Scientist: What is the starting design, and how does it sit on its target, an anti-sigma factor antagonist from the Terrabacteria group?

The target is: MPENEFRARVRQEHGVPVIDLTGEVNSAAEASLNAAFTEATRNSPGTVLLNFAPVTYMNSTGIALVVALLAQARKARMQLLVCGLSEHYRHIFNITRLADFMNIHEDEASAITAATAPAAES

The 71-residue minibinder starts as: MSKEEIEELKKFLKELKKFKNLMDKEPEETESKKHFKEFFKFFEEGTNKGKPDDLEEAAEKFLKKKEEEEQ

Co-folded model of the target and the binder:
């Protein structure tokens, strides 16, 4: 069924690149997810947002792909923001302590607000 | 757990190890680093033993262990 296939689509929201993820995040998702991340981060943004709201399922390989993106973002001094995770996957990220290294928000609006908040400068 | 599932779990462990090594290179010690490394050590030891748990089972066992230690 085409509706189960993984898709990753890049858009901009208030100057923040957003990657919309749809379907199942597993080994078949690797090429598309990496291509979307490369596209979204081509101009070296300070922040990139992964939107999991349409994701129906993630296996351990899919979680490994997210960890690889987190590592890439940290190496590039980018913030990786996440929104739209189900309670099930949010719980797994909390227990594994991966949540401590990413900015997890309930929804896209909260994530974009955090990403566009002005920094204090002197 | 099938052979394929075990191989997927070991790939995941490899990615976690890369992330741990990245954290080791960052100079500041934080509670988040300490907590992640505790989970990583627990998960690595369990995965290398006879019948490894999947990620969800390993995570729940870790939480239970930490709750017992803190009481």
């Amino acid at each position: 069924m085409p509706e189960n296939e993984f898709r990753a689509r890049v858009r901009q929201e208030h100057g923040v690149p957003v990657i919309d993820l749809t379907g199942e995040v597993n080994s078949a998702a690797e090429a598309s997810l990496n291509a979307a991340f490369t596209e979204a981060t081509r101009n070296s943004p300070g922040t990139v947002l992964l939107n999991f709201a349409p994701v129906t399922y993630m296996n351990s390989t899919g979680i490994a792909l997210v960890v690889a993106l987190l590592a890439q973002a940290r190496k590039a001094r980018m913030q990786l923001l996440v929104c739209g995770l189900s309670e099930h996957y949010r719980h797994i990220f909390n227990i594994t302590r991966l949540a401590d290294f990413m900015n997890i928000h309930e929804d896209e609006a909260s994530a974009i607000t955090a990403a566009t908040a002005p920094a204090a400068e002197s | 757990m099938s052979k394929e599932e075990i191989e997927e779990l070991k790939k995941f462990l490899k990615e976690l190890k890369k992330f741990k090594n990245l954290m080791d290179k960052e100079p500041e010690e934080t509670e988040s680093k300490k907590h992640f490394k505790e989970f990583f050590k627990f998960f690595e030891e369990g995965t290398n033993k006879g019948k490894p748990d999947d990620l969800e089972e390993a995570a729940e066992k870790f939480l239970k262990k930490k709750e017992e230690e803190e009481q």

Colleague: All structures and binding effects here are computed, not measured. The binder uses three helices. On the first, F12, L16 and F19 cover a nonpolar target patch that includes I63, A64, V67, L70 and L98, while E26 in the following loop forms a salt bridge with target R74. The second helix lies against target T96, R97, L98, D100 and F101, and the third reaches target H88, H91, I92 and I95.

Scientist: What do the binder replacements I6->L, L22->E, K41->S and G46->A do?

Colleague: This design is predicted to bind worse, so the start remains the running best. Of these positions, only 22 contacts the target. Leucine there rests against target A71 and K75, whereas glutamate only grazes K75. Binder M23 also loses target R74, though E8 gains target N59. Reduced nonpolar packing is a plausible cause.

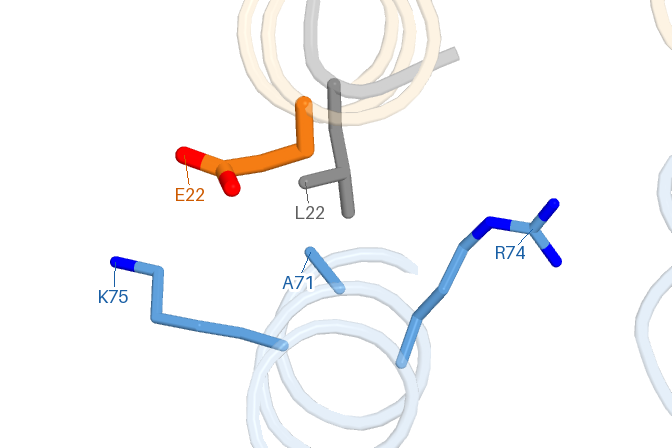
Binder L22->E beside target A71, R74 and K75, with the old side chain gray, the new one orange and target residues blue. Only one of the repeated predictions is pictured each time, with dashes for its possible hydrogen bonds; the text goes by what most predictions agree on, which may be fewer bonds.

Scientist: What about E4->K, K11->F, H35->T and F40->Y?

Colleague: The design scores above the start and becomes the running best. On helix 1, K11 has no lasting contact, but phenylalanine lies against target T61, A64 and L65. T35 stays against target R97 without histidine's hydrogen bond, and positions 4 and 40 remain off the interface. The ring probably helps by burying more surface, though its effect is not isolated.

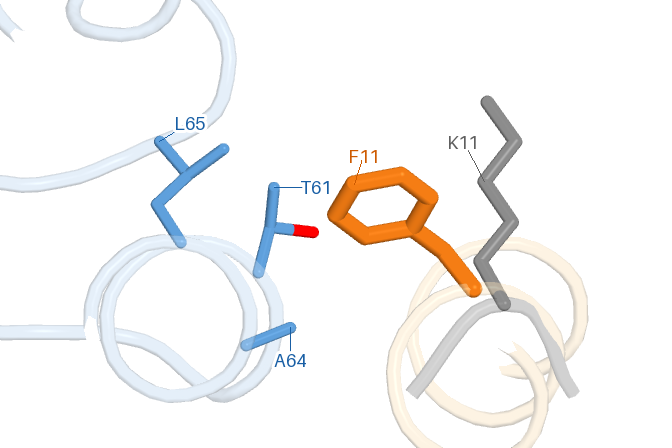
Binder K11->F beside target T61, A64 and L65.

Scientist: From there, what happens with F11->K, L22->E, T35->H and Y40->F?

Colleague: Predicted binding is far worse, and none is kept. K11 gives up the ring's contacts, while binder M23 loses target R74 and L55 loses target S60. E22 forms a salt bridge with target K75 but leaves A71 and R74, and H35 regains its hydrogen bond to target R97. These polar gains apparently cannot repay the lost packing.

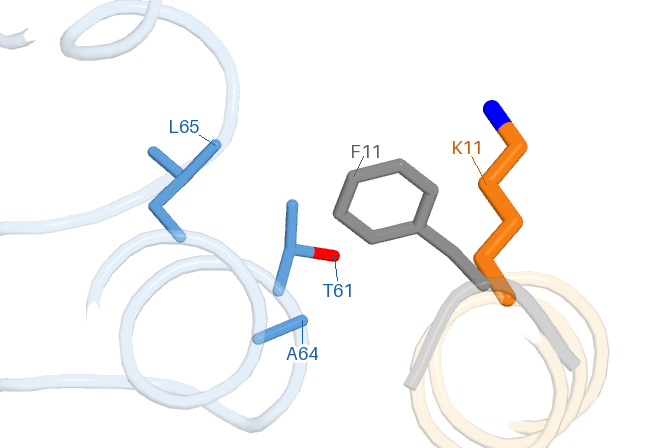
Binder F11->K beside target T61, A64 and L65.

Scientist: And E8->Q, E26->Y, S32->H and F39->T?

Colleague: This design scores far below the running best, with no reliable placement on the target, so only the old contacts offer clues. Tyrosine cannot reproduce E26's salt bridge to target R74, histidine needs more room than S32 beside target D100 and F101, and threonine offers target T96 less surface than F39. E8 only brushes the target.

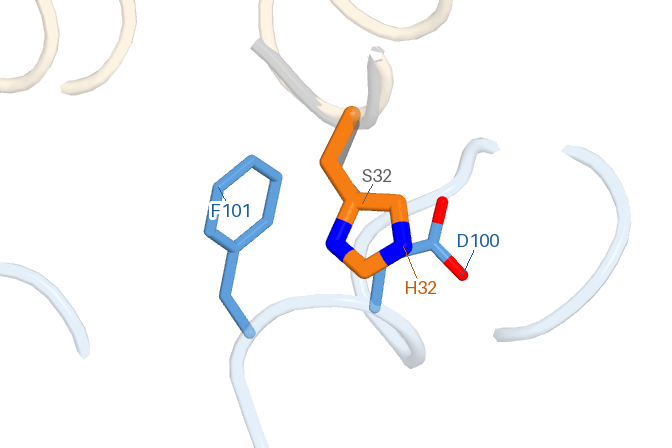
Binder S32->H beside target D100 and F101.

Scientist: How do F11->K, L13->G and L55->F fare?

Colleague: They are predicted to impair binding and are dropped. On helix 3, F55 keeps target I63, leaves S60 and adds I92, F93, T96 and L98. But K11 trades the ring's packing for a salt bridge with target E30, and glycine at the noncontacting position 13 may loosen helix 1. Either could outweigh the broader contact at 55.

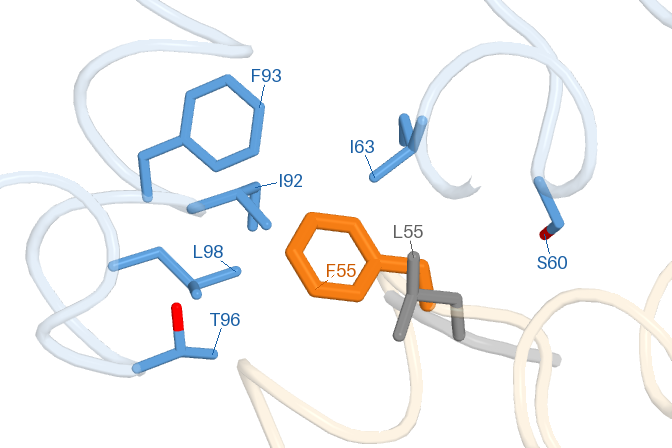
Binder L55->F among target S60, I63, I92, F93, T96 and L98.

Scientist: What comes of F11->L, L22->E, F39->N and L55->T?

Colleague: By the model, this design is far less likely to bind than the running best, and its position is uncertain. Every helix loses nonpolar bulk, at sites that otherwise cover target residues such as L65, A71, T96 and I63. The combined loss may be too much.

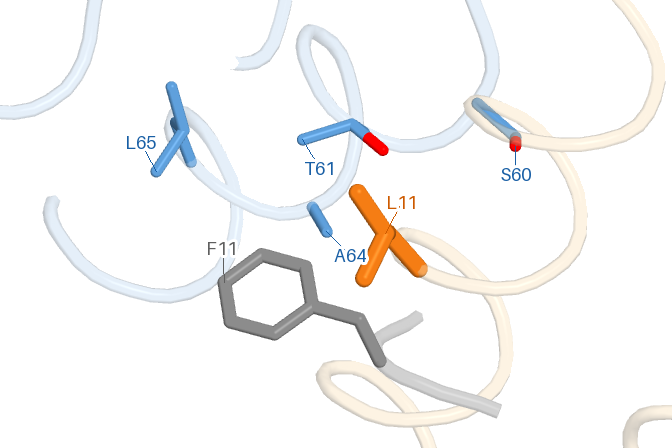
Binder F11->L, overlaid on the earlier design's pose, beside target S60, T61, A64 and L65.

Scientist: And F11->V, L16->R, F62->E and L63->M?

Colleague: The design scores far below the running best and has no dependable docking. L16 ordinarily sits against target V67 and L98, where burying arginine's charge would probably be costly. Binder F11's ring also disappears, as does the F62 ring beside target R97, so the blame cannot be assigned.

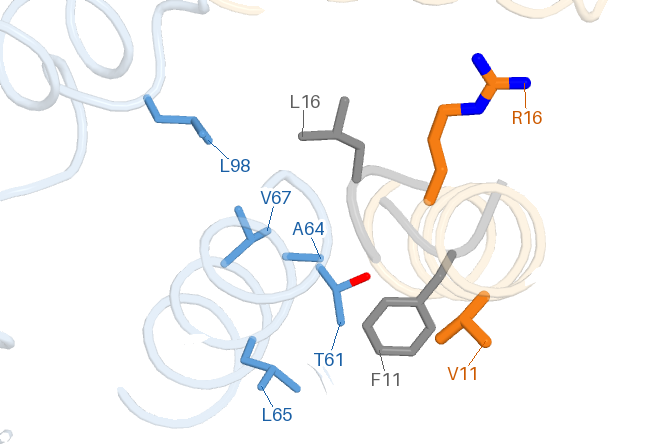
Binder F11->V and L16->R, overlaid on the earlier design's pose, near target T61, A64, L65, V67 and L98.

Scientist: What about E8->R, F12->Y, F19->V and F62->N?

Colleague: They are predicted to impair binding severely, leaving the new contacts unknown and the running best unchanged. F19 spans target L70, A71, R74, L98 and F101, and valine may be too short for that patch. Y12 also brings a hydroxyl to a position facing the target's nonpolar I63 and A64.

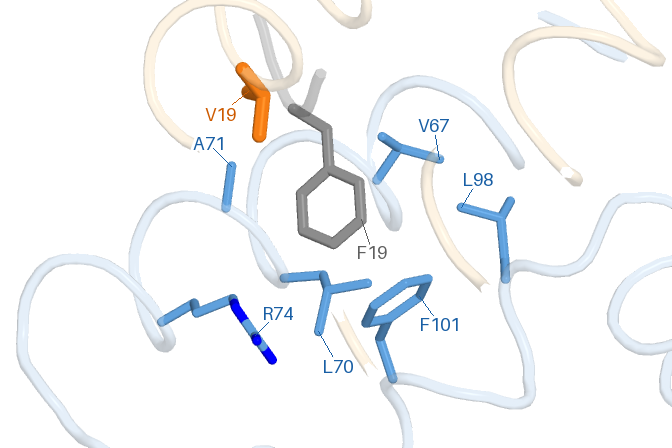
Binder F19->V, overlaid on the earlier design's pose, among target V67, L70, A71, R74, L98 and F101.

Scientist: What do E15->A, N21->D and T35->E change?

Colleague: The design scores about level with the running best, which stays. Alanine preserves E15's contacts with target A64 and V67, suggesting that the charge matters little there. D21 is off the interface. E35 adds a salt bridge with target R97, binder L55 gains target I92 and L16 loses target L98, with no evident net benefit.

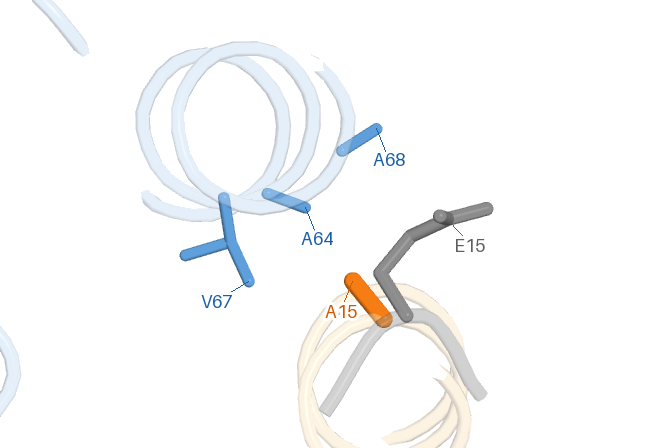
Binder E15->A beside target A64, V67 and A68.

Scientist: How about E15->F, E26->Y and F39->E?

Colleague: This design is predicted to bind far worse, has no trustworthy arrangement on the target, and is set aside. A ring at 15 might crowd target A64 and V67, Y26 lacks the charge to pair with target R74, and E39 puts an acid where a ring meets target T96.

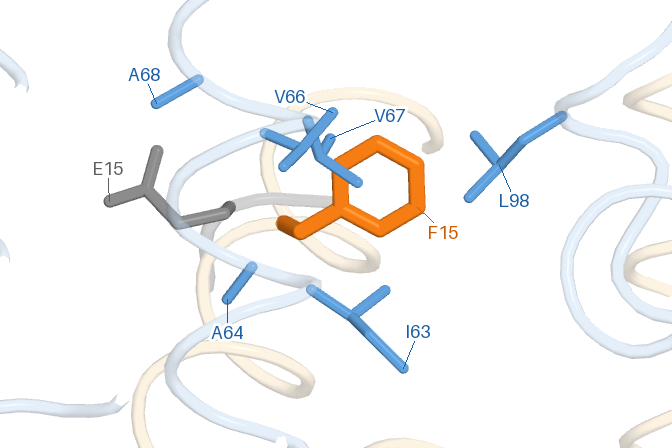
Binder E15->F, overlaid on the earlier design's pose, near target I63, A64, V66, V67, A68 and L98.

Scientist: And L16->V, L22->A, S32->N and F39->R?

Colleague: Binding is far less likely than for the running best, by the model, and the complex is too uncertain to read. The shorter side chains at 16 and 22 may withdraw packing from target V67 and A71. Arginine at 39, a position facing target T96, could also repel the neighboring target R97.

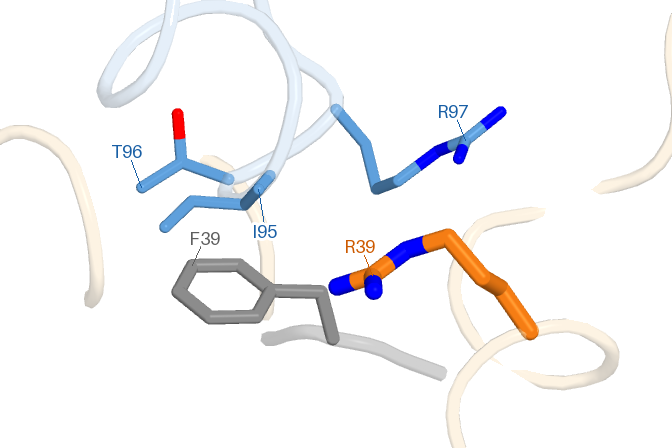
Binder F39->R, overlaid on the earlier design's pose, beside target I95, T96 and R97.

Scientist: What happens with F19->L, L22->V and M23->L?

Colleague: Together they are predicted to improve binding, giving a new running best. L19 keeps target L70 and A71 and adds V67, while giving up R74, L98 and F101. V22 retains target R74 and K75 but not A71, and L23 keeps methionine's contacts with target R74 and F101. Helix 1 may seat more comfortably with these aliphatic side chains, but the contacts alone do not explain the gain.

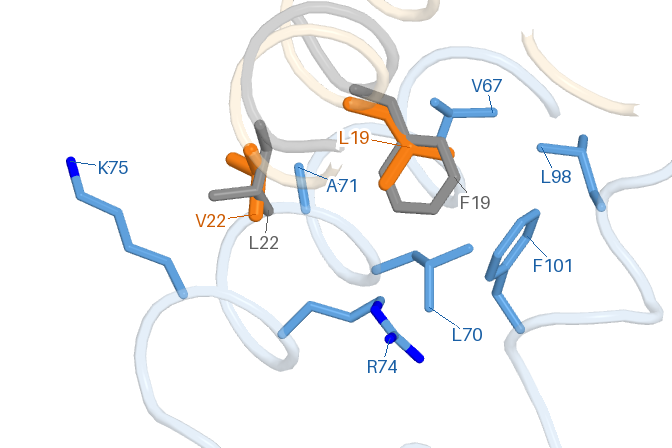
Binder F19->L and L22->V among target V67, L70, A71, R74, K75, L98 and F101.

Scientist: On that design, what do E15->R, L16->Y and L63->F do?

Colleague: The result scores far below the running best. R15 forms a salt bridge with target E30 and shifts from V67 to A68, Y16 hydrogen-bonds to the backbone of target T96, and F63 meets target R97, which binder T35 loses. The new bonds give no clear reason for the drop, though the larger side chains might disturb the fit.

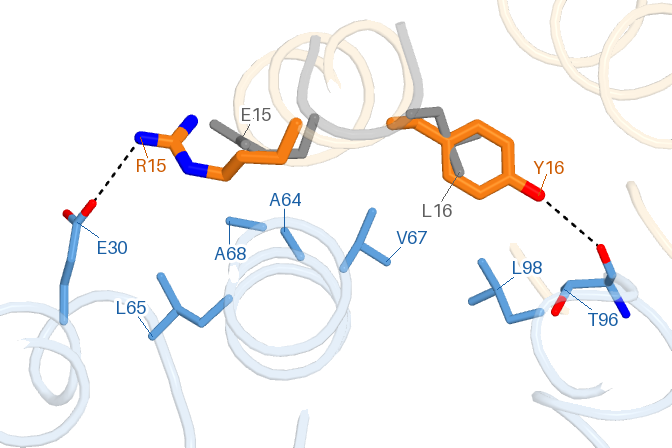
Binder E15->R and L16->Y near target E30, A64, L65, V67, A68, T96 and L98.

Scientist: And S32->K, T35->E, F39->M and D53->N?

Colleague: This design is predicted to bind worse and is not kept. K32 still meets target D100 and F101, E35 touches target R97 without a salt bridge, M39 reaches target R97 as well as T96, and N53 is off the interface. Such similar contacts leave the decline unexplained, although flexible methionine may substitute poorly for a rigid ring.

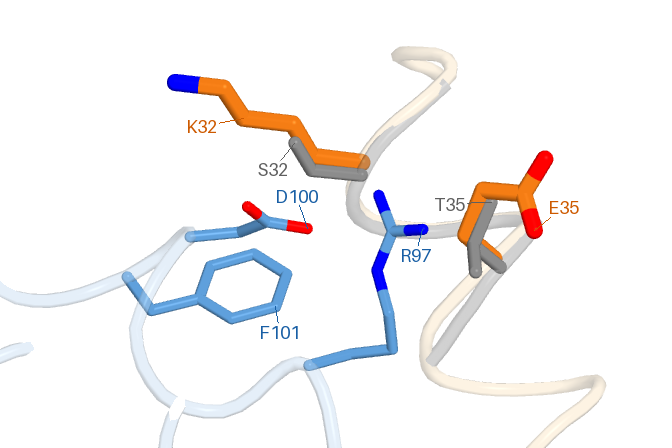
Binder S32->K and T35->E beside target R97, D100 and F101.

Scientist: What about I6->L, S32->E, T47->I and L63->K?

Colleague: By the model, this design is more likely to bind, and it becomes the running best. K63 rests against target I95, which leucine only skims, perhaps thanks to lysine's longer reach. E32 keeps serine's contacts with target D100 and F101, and positions 6 and 47 make no lasting contact. An acid beside target D100 offers no obvious attraction, so steadier binder helices may contribute.

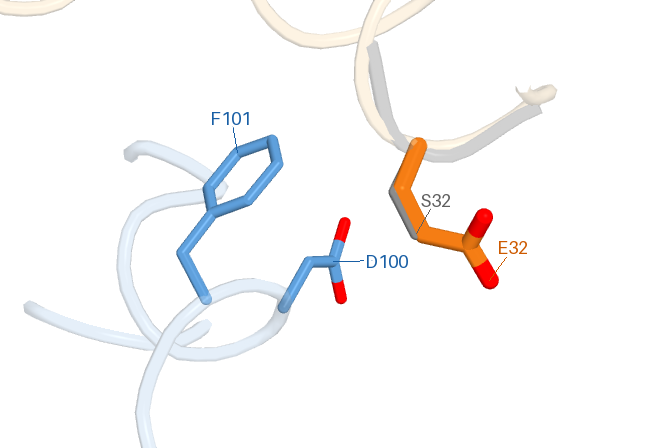
Binder S32->E beside target D100 and F101.

Scientist: How do F11->L, E32->Q and K33->E compare with that?

Colleague: They are predicted to impair binding greatly, so none is carried forward. L11 holds only target T61, losing A64 and L65, and Q32 loses target F101. E33 gains a salt bridge with target R74, but again a charge pair seems unable to make up for lost packing.

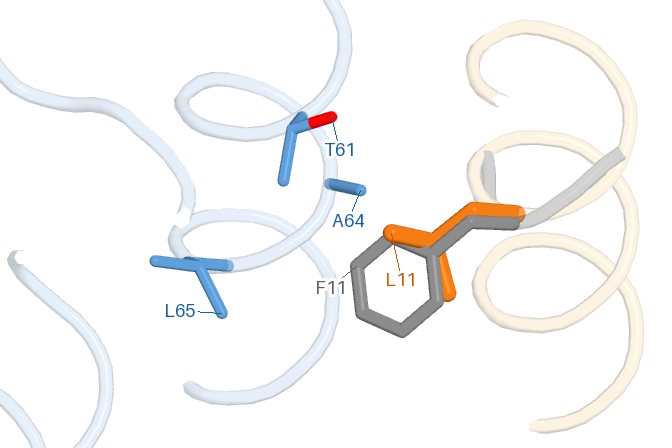
Binder F11->L beside target T61, A64 and L65.

Scientist: And E15->A, F39->L and E70->A?

Colleague: The design scores below the running best. A15 keeps target A64 and V67, L39 touches target T96 and R97, and binder position 70 is off the interface. Elsewhere, binder F12 loses target V67 and L55 loses target I63 and T96, though V22 gains target A71. Since A15 also appears in a design that scores level, losing the ring at 39 is the likelier cause.

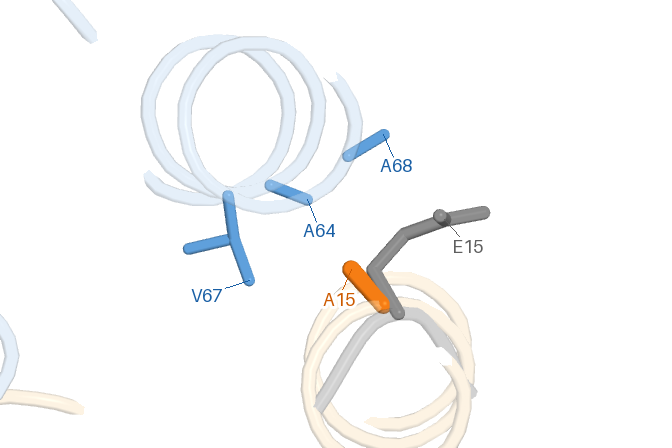
Binder E15->A beside target A64, V67 and A68.

Scientist: Which design is best overall?

Colleague: It is the one carrying E4->K, I6->L, K11->F, F19->L, L22->V, M23->L, S32->E, H35->T, F40->Y, T47->I and L63->K. It is predicted to bind far better than the start, with a confidently modelled interface.

Its sequence is: MSKKELEELKFFLKELKKLKNVLDKEPEETEEKKTFKEFYKFFEEGINKGKPDDLEEAAEKFKKKKEEEEQ

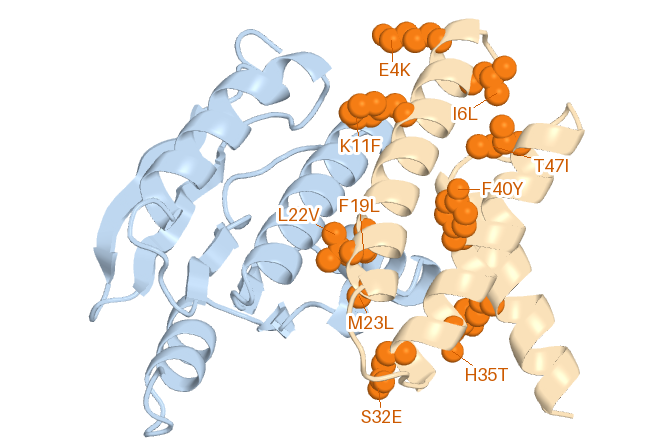
The whole final complex, with the target pale blue, the binder pale orange and side chains that differ from the start as orange spheres.

Scientist: So what does this target want from a binder?

Colleague: The predictions favor a nonpolar face on helix 1: phenylalanine at 11 over target T61, A64 and L65, another at 12 over target I63, A64 and V67, and aliphatic side chains at 19, 22 and 23 along the target helix from V67 to K75. The best design also keeps L16, the E26 salt bridge to target R74, and the rings of F36 and F39 against target F101 and T96. Polar E32 and T35 are accommodated beside target D100 and R97. On helix 3, L55, A59 and K63 cover target I63, T96 and I95, while E60 hydrogen-bonds to target H91.

The predictions disfavor every design that replaces F11 or F39, changes L16, or puts glutamate at 22 or tyrosine at 26. Those replacements all come with others, so each preference is an inference. Overall, the predictions favor preserving well-fitted nonpolar packing over trading it for extra salt bridges or hydrogen bonds.